A phenylalanine near the end of the chain was the only aromatic residue in a site rich in alanines and other aliphatic side chains. It belonged to our target, bacterial 2-amino-4-hydroxy-6-hydroxymethyldihydropteridine pyrophosphokinase, an enzyme of folate synthesis.

Here is the target: MPRAYLGLGTNLGDRAANLGEAIAALGDVLRIEEVSTVWETAPLYVTDQPAFLNMALAGETTLAPLALLDRLKDLENRLGRVASVRYGPRLIDLDILLYDDVVMDGDRLTLPHPRLAERRFALAPLAEIAATLIHPVSGRTIASLLAALPDDGDIRPVALASAFPKAL

And here is the starting minibinder, 74 residues long: SLYEKQLKLAKEMLKELMEKPEEKYQEEITEKYYEKFKKIIKEAEKETGEKYDLQLAVVKVGDRFMVIVNAKKR

Predicted structure:
């Protein structure tokens, strides 16, 4: 079965609860096998936005990439939008970071995620569960991609204990 | 480190929640671990001069728990 690697992000409402509800709902979409710790990001620019909580998870799915995307978009909509505004802020962001070694550049989906290699907030949690995974475009491991980014203190780990397994 | 102390606390709390999963024990366990967290942070504040806001959350997802322990700098 295909293996998908997902990024989760939230900066509104009860951020911890948003992650928990998302993980529970994702159990209908893939068989979750590994869950990272949670990372808190600082706003990189002066803003009024609350800090994000970010995490990664991995699991097996029977869904093809575009079908998986459709299910994730449906979950984002059901789990948190302001009811009166279709394009208003959402409580949870769900991204496909990688899907096996699939490389695609479609109108609706680019795999691997086009900005994965630039984002410490995605690479750090992903490296906890998939450090040796090869990014199929760059040919580099997730650990190597993370090490290549400057560590400028833009993220910090949040202590989390859970019943979900994680690498190592 | 302060992170390592927070992680140890989260793991201990998770273990106790798993041993006594009934809802009637959750408030008692939460209060117990919040007091332990305050002590850890009081020591850290003395050592560093920093002040912290304390976040302790238990998230129940189906039959699984997640425990988050976060000392956020003021």

All structures and binding effects were computed, and none was measured.

The binder's second strand ran alongside the target, with F65, V67 and V69 making backbone hydrogen bonds to target A163, A161 and A159. Its first helix covered the same stretch, and its first strand rested on a target helix. Each variant was built on the best design so far, which we'll call the reference, and every swap was in the binder.

We begin with M66L, in the second strand, where methionine lay against target I23, L160 and S162. Once the swap was made, the binder was predicted to grip more tightly. Leucine kept I23 and S162 but gave up L160, while binder I68 reached target L19. A less flexible hydrophobic side chain may have settled more easily here. M66L became the reference.

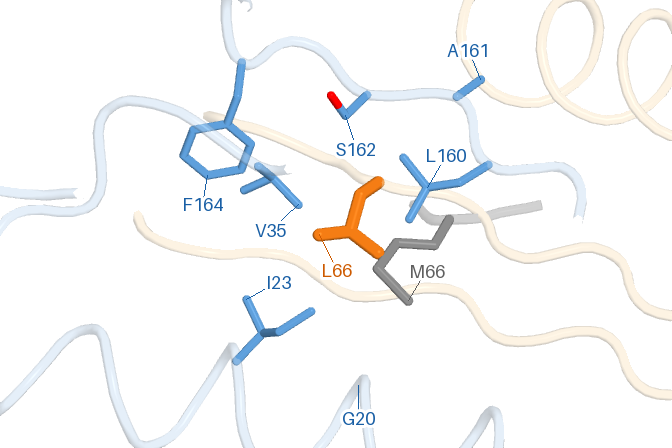
M66L is shown with the old side chain in gray, the new in orange, and target residues including I23, L160 and S162 in blue. Only one of the repeated predictions is pictured each time, with dashes for its possible hydrogen bonds; some don't hold up in repeat predictions, and the text doesn't count them.

Q6H/F65L changed a helix glutamine that grazed target A159 and the phenylalanine whose backbone paired with target A163. Judged against the reference, it conferred greatly diminished predicted binding. No reliable complex emerged. Perhaps the ring had supported the binder's strand, though either swap could have been responsible.

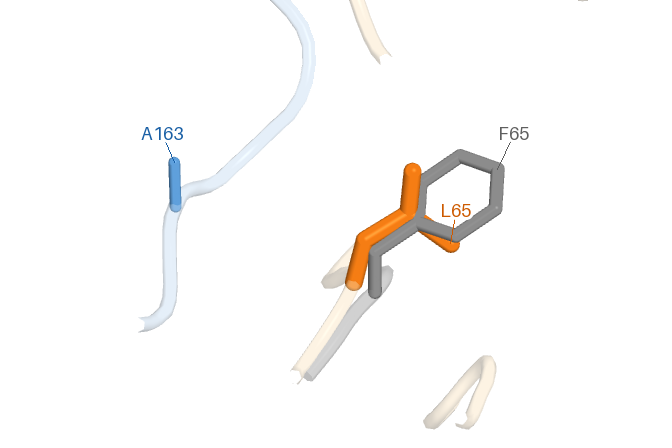
F65L is shown beside target A163.

V69L/K72W altered the second strand, where valine paired with target A159 and lysine sat against target R15, a like charge. This variant was predicted to lose much of its affinity. It found no convincing placement, so any relief from repulsion was presumably outweighed by added bulk or the loss of a strand-favoring valine.

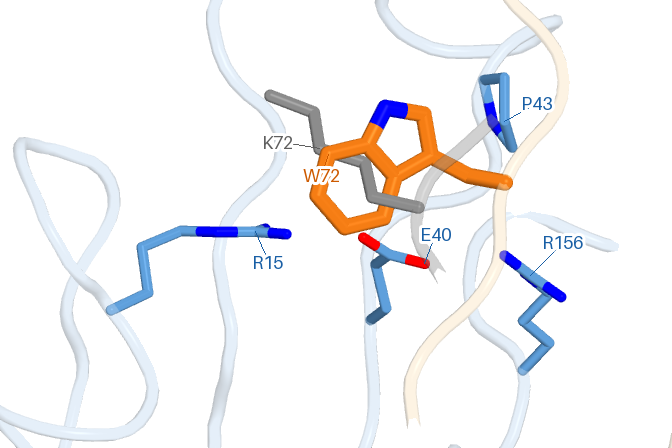
K72W is shown with target R15, E40, P43 and R156.

R64E/V67F replaced an arginine resting on target A163 and F164, and the valine paired with target A161. The modelling left this binder far less able to bind. Its position was uncertain, and the charge reversal could not be separated from the added ring.

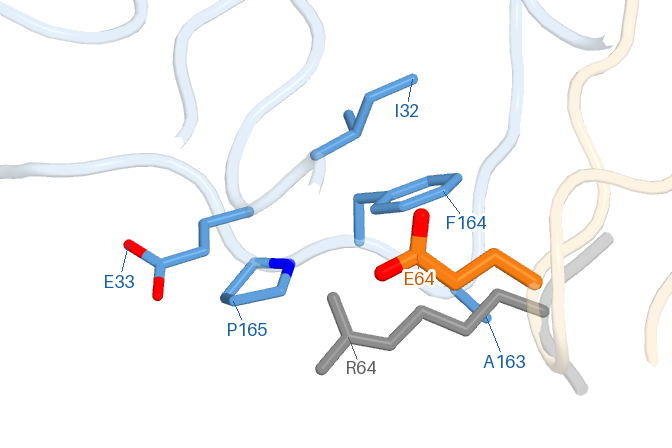
R64E, laid onto the earlier pose, is shown near target E33, A163 and F164.

Q6G/V67Y revisited the glutamine beside target A159 and the valine opposite target A161. The computed outcome for engagement was a large loss, with no dependable binding arrangement. Glycine can loosen a helix, and tyrosine may have crowded the space that valine occupied.

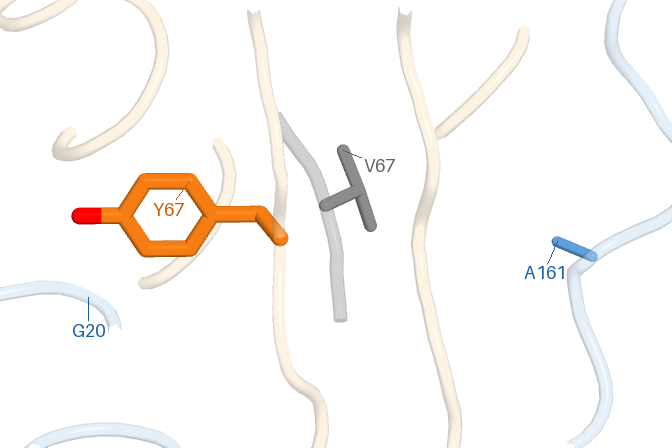
V67Y is shown with target G20 and A161.

E12K/L66M changed a helix glutamate with no lasting target contact and the leucine touching target I23 and S162. With these swaps made, the predicted grip was looser. Methionine also reached target V35, L160 and F164, yet binder I68 lost target L19. That mirrored M66L and suggested that fit mattered more than reach, although E12K may have contributed.

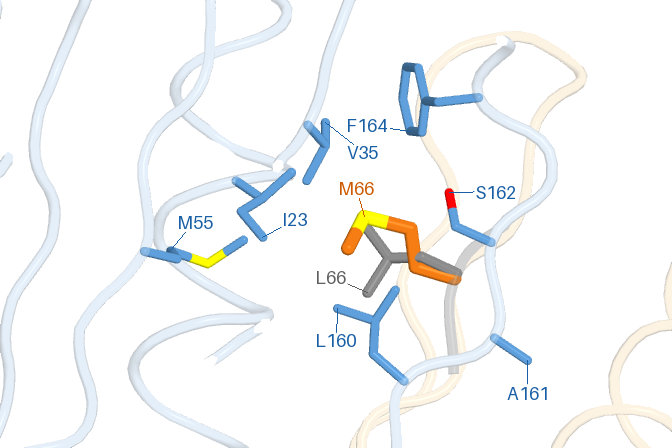
L66M is shown among target I23, V35, L160, S162 and F164.

P21S/D63G changed two loop residues, neither in steady contact with the target. Against the reference, it conferred much improved predicted binding. The new residues also stayed off the target. Binder L14 gained target A163, while binder V61 and I68 lost target I23 and L19, which hardly explained the result. Glycine may have eased the turn between the strands, but neither swap was tested alone. Both were carried forward.

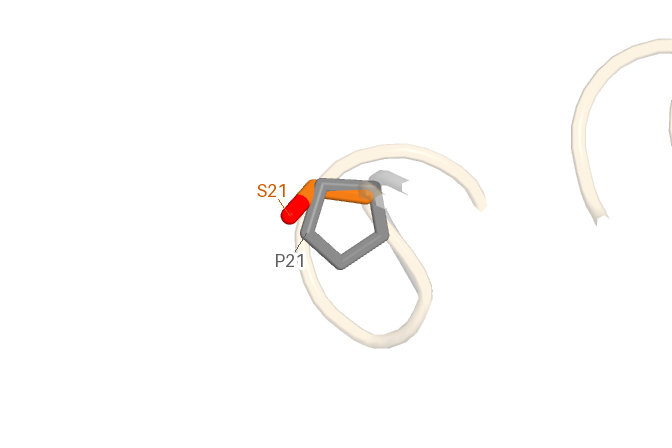
P21S is shown with no target residue near enough to draw.

V59Q/V61Q took us to the first strand, where V59 covered target G20, I23 and A24, and V61 met target A24, I32 and F164. The variant was expected to lose affinity sharply, and no trustworthy complex formed. Polar amides on this greasy surface would probably shed water without finding replacement hydrogen bonds.

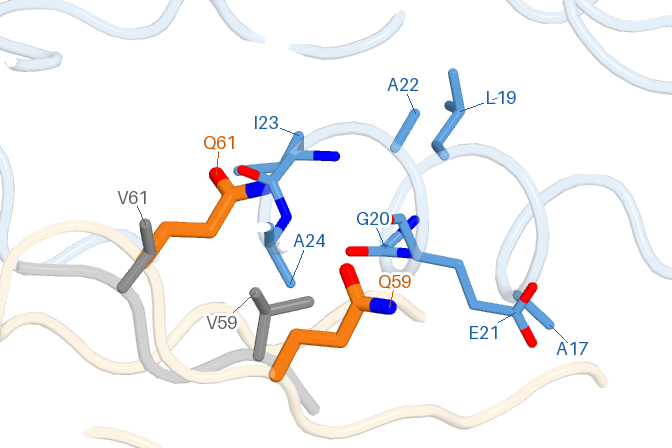
V59Q/V61Q, laid onto the earlier pose, is shown against target G20, I23 and A24.

Q55L/V67L exchanged a first-strand glutamine touching target D14 and the valine paired with target A161. By prediction, it left the binder much less able to bind, with no settled position. Leucine might have suited the charged neighbor poorly at 55, or supported the strand less well at 67.

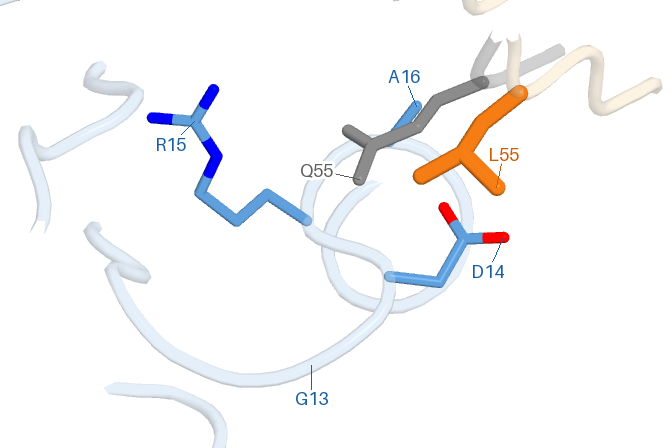
Q55L, laid onto the earlier pose, is shown near target D14 and R15.

V59S/R64V changed the valine on target G20, I23 and A24, and the arginine on target A163 and F164. The modelled result for engagement was a heavy loss. The binder could not be placed reliably. A small, polar serine plausibly left the target helix poorly covered, though R64V's share was unknown.

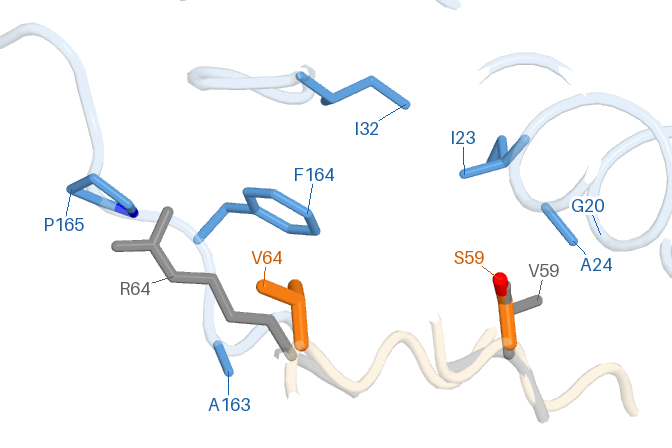
V59S/R64V, laid onto the earlier pose, is shown with target I23, A24, A163 and F164.

L7W/N70L replaced a helix leucine on target A159 and a strand asparagine on target V158. Once both were in, the binder was predicted to hold far more loosely. Tryptophan spread across target V158, A159 and L160, and L70 touched target L53 and V158. Binder V61 regained target I23, while binder L14 lost target A163. The contacts gave no clear explanation, and broader hydrophobic coverage evidently guaranteed nothing.

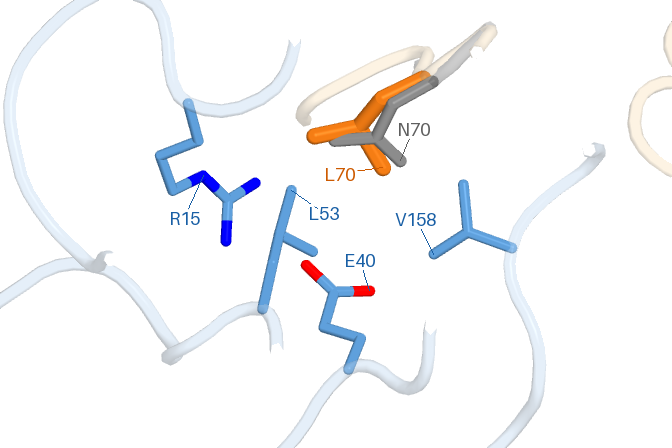
N70L is shown among target R15, E40, L53 and V158.

Q55Y changed only the glutamine against target D14. Compared with the reference, it conferred severely diminished predicted binding, and no credible complex appeared. Here we can blame a single swap. A large, rigid ring probably fitted this charged edge worse than a flexible polar chain did.

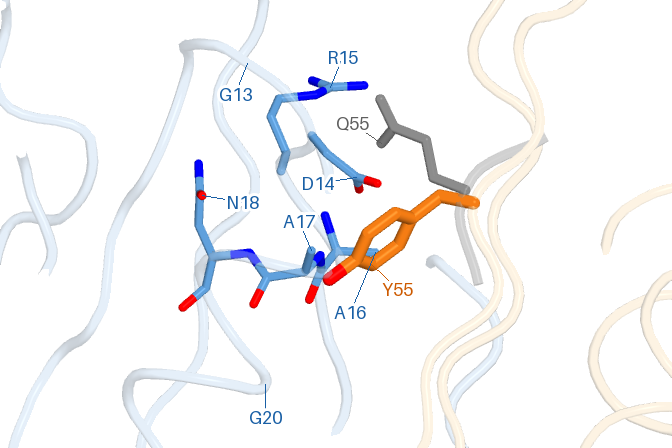
Q55Y, laid onto the earlier pose, is shown near target D14, R15 and A16.

L56E/V67L altered a first-strand leucine that brushed target A16 and the valine paired with target A161. The variant was computed to lose a great deal of affinity. The binder moved to a different pose, where E56 had no lasting target contact and L67 only skimmed target I23, its backbone pairing gone. Either swap might have unsettled the strands.

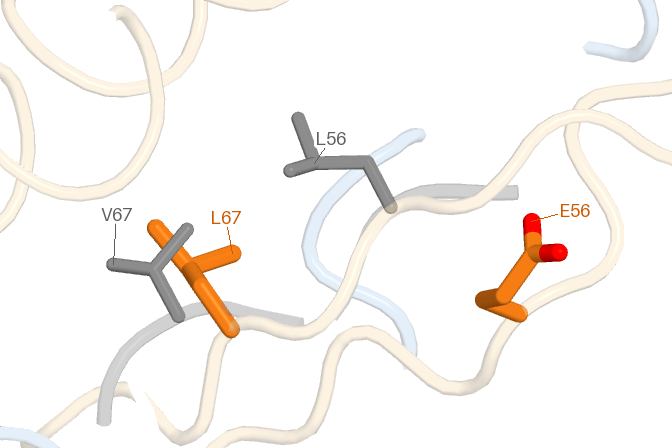
L56E/V67L is shown with the old binder laid onto the new pose and no target residue near enough to draw.

V69W/K72D changed the valine paired with target A159 and a lysine now just brushing target G13 and R15. The calculation left this binder far less able to bind. D72 formed a salt bridge with target R15, and binder Q55 hydrogen-bonded to the target backbone at R15 and A16. But W69 leaned on target A161 in place of the backbone pairing, and binder Y3, L7 and L66 lost target P157, A159 and V35, respectively. The bulky ring may have pried the interface apart.

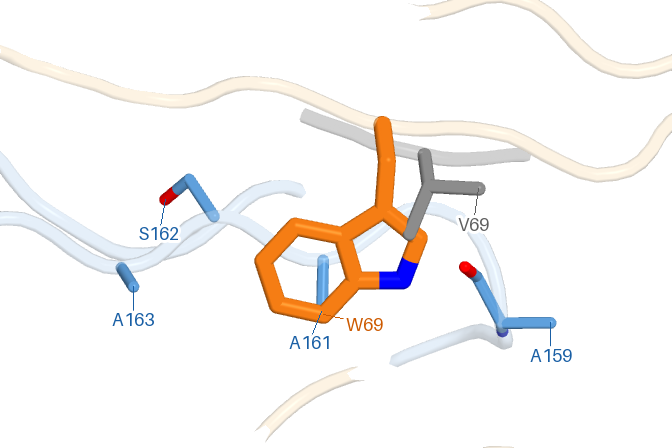
V69W is shown with target A159, A161, S162 and A163.

K11F/Q55E replaced a helix lysine that grazed target A161 and the glutamine on target D14. The predicted outcome for engagement was an improvement. F11 settled on A161, and E55 formed a salt bridge with target R15 despite the nearby negative D14. Binder I68 traded target A16 for L19, and binder K72 came to rest against R15. Packing, charge pairing or both could have helped. This became the reference.

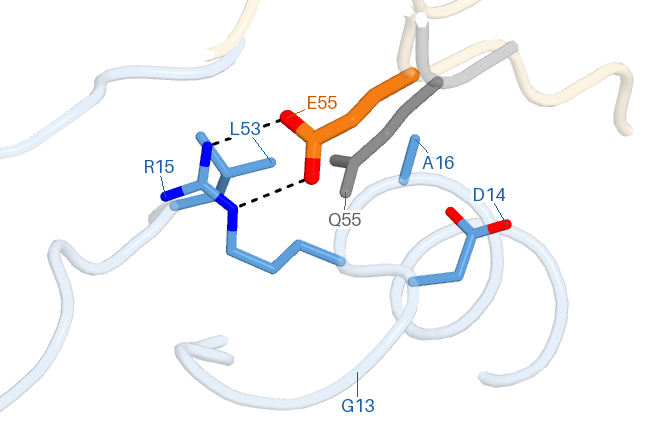
Q55E is shown near target D14, R15 and A16.

R64I changed the arginine lying on target A163 and F164. With that swap made, the binder was expected to grip about as tightly as the reference. Isoleucine kept those contacts, and binder M18 reached A163, suggesting that arginine's hydrocarbon stem mattered more than its charge. The swap was not kept.

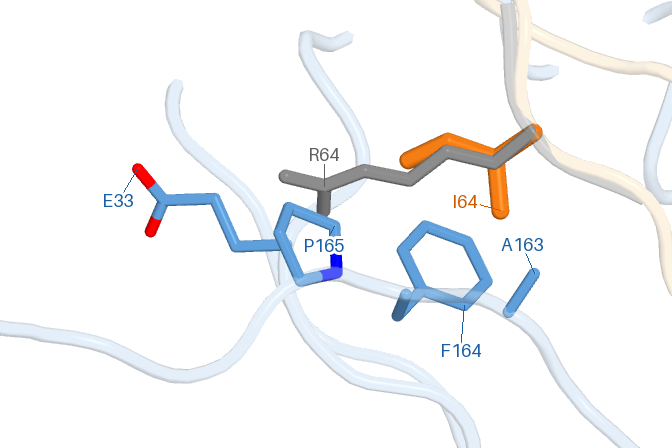
R64I is shown with target E33, A163, F164 and P165.

A10L/L66E changed a helix alanine in slight contact with target A161 and the leucine now nestled among target V35, L160, S162 and F164. Judged against the reference, it conferred far weaker predicted binding, without a well-defined complex. Burying a carboxylate in that pocket was probably costly, though the larger residue at 10 could also have interfered.

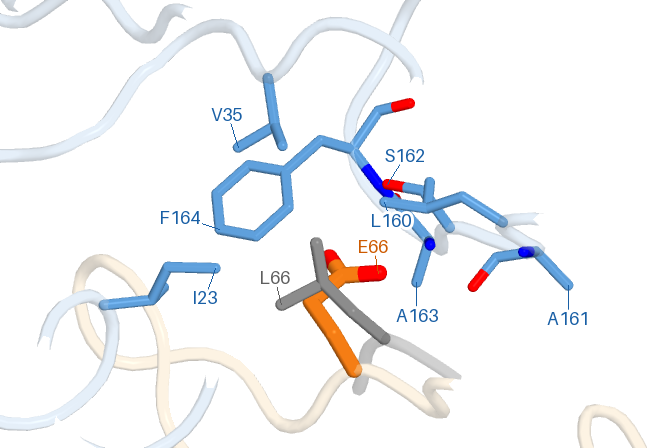
L66E, laid onto the earlier pose, is shown among target V35, L160, S162 and F164.

The best design overall therefore carried K11F/P21S/Q55E/D63G/M66L, and it was predicted to bind far better than the start, with a confidently modelled interface.

Here is its sequence: SLYEKQLKLAFEMLKELMEKSEEKYQEEITEKYYEKFKKIIKEAEKETGEKYDLELAVVKVGGRFLVIVNAKKR

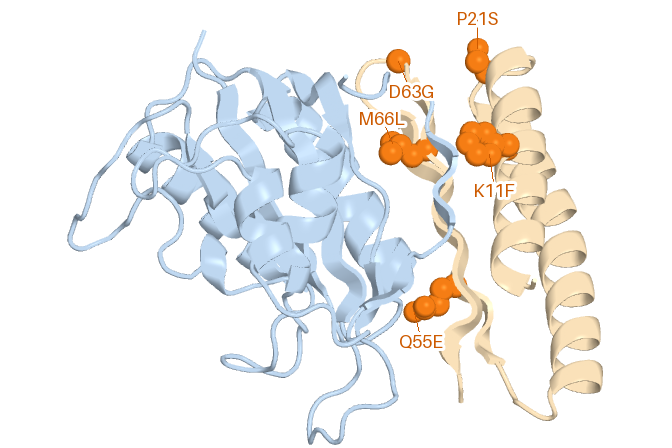
The whole final complex is shown with the target in pale blue, the binder in pale orange and the changed side chains as orange spheres.

So what did this target want? The predictions favored a strand paired through binder positions 65, 67 and 69 with target A163, A161 and A159. Around it they favored modest hydrophobic side chains, with leucine at 66, isoleucine at 68, and valines at 59 and 61 against the target helix. Binder Y3, L7, F11 and L14 covered the target strand. At the edges, glutamate at 55 paired with target R15, and position 64 accepted arginine or isoleucine. The loops mattered too, with serine at 21 and glycine at 63 favored together.

The predictions argued against tyrosine at 55 and, on the evidence of paired swaps only, against polar residues at 59, 61 and 66 or anything larger than valine at 67 and 69. Above all, they favored keeping the strand pairing and its snug packing intact, since even a new salt bridge did not rescue a variant that disturbed them.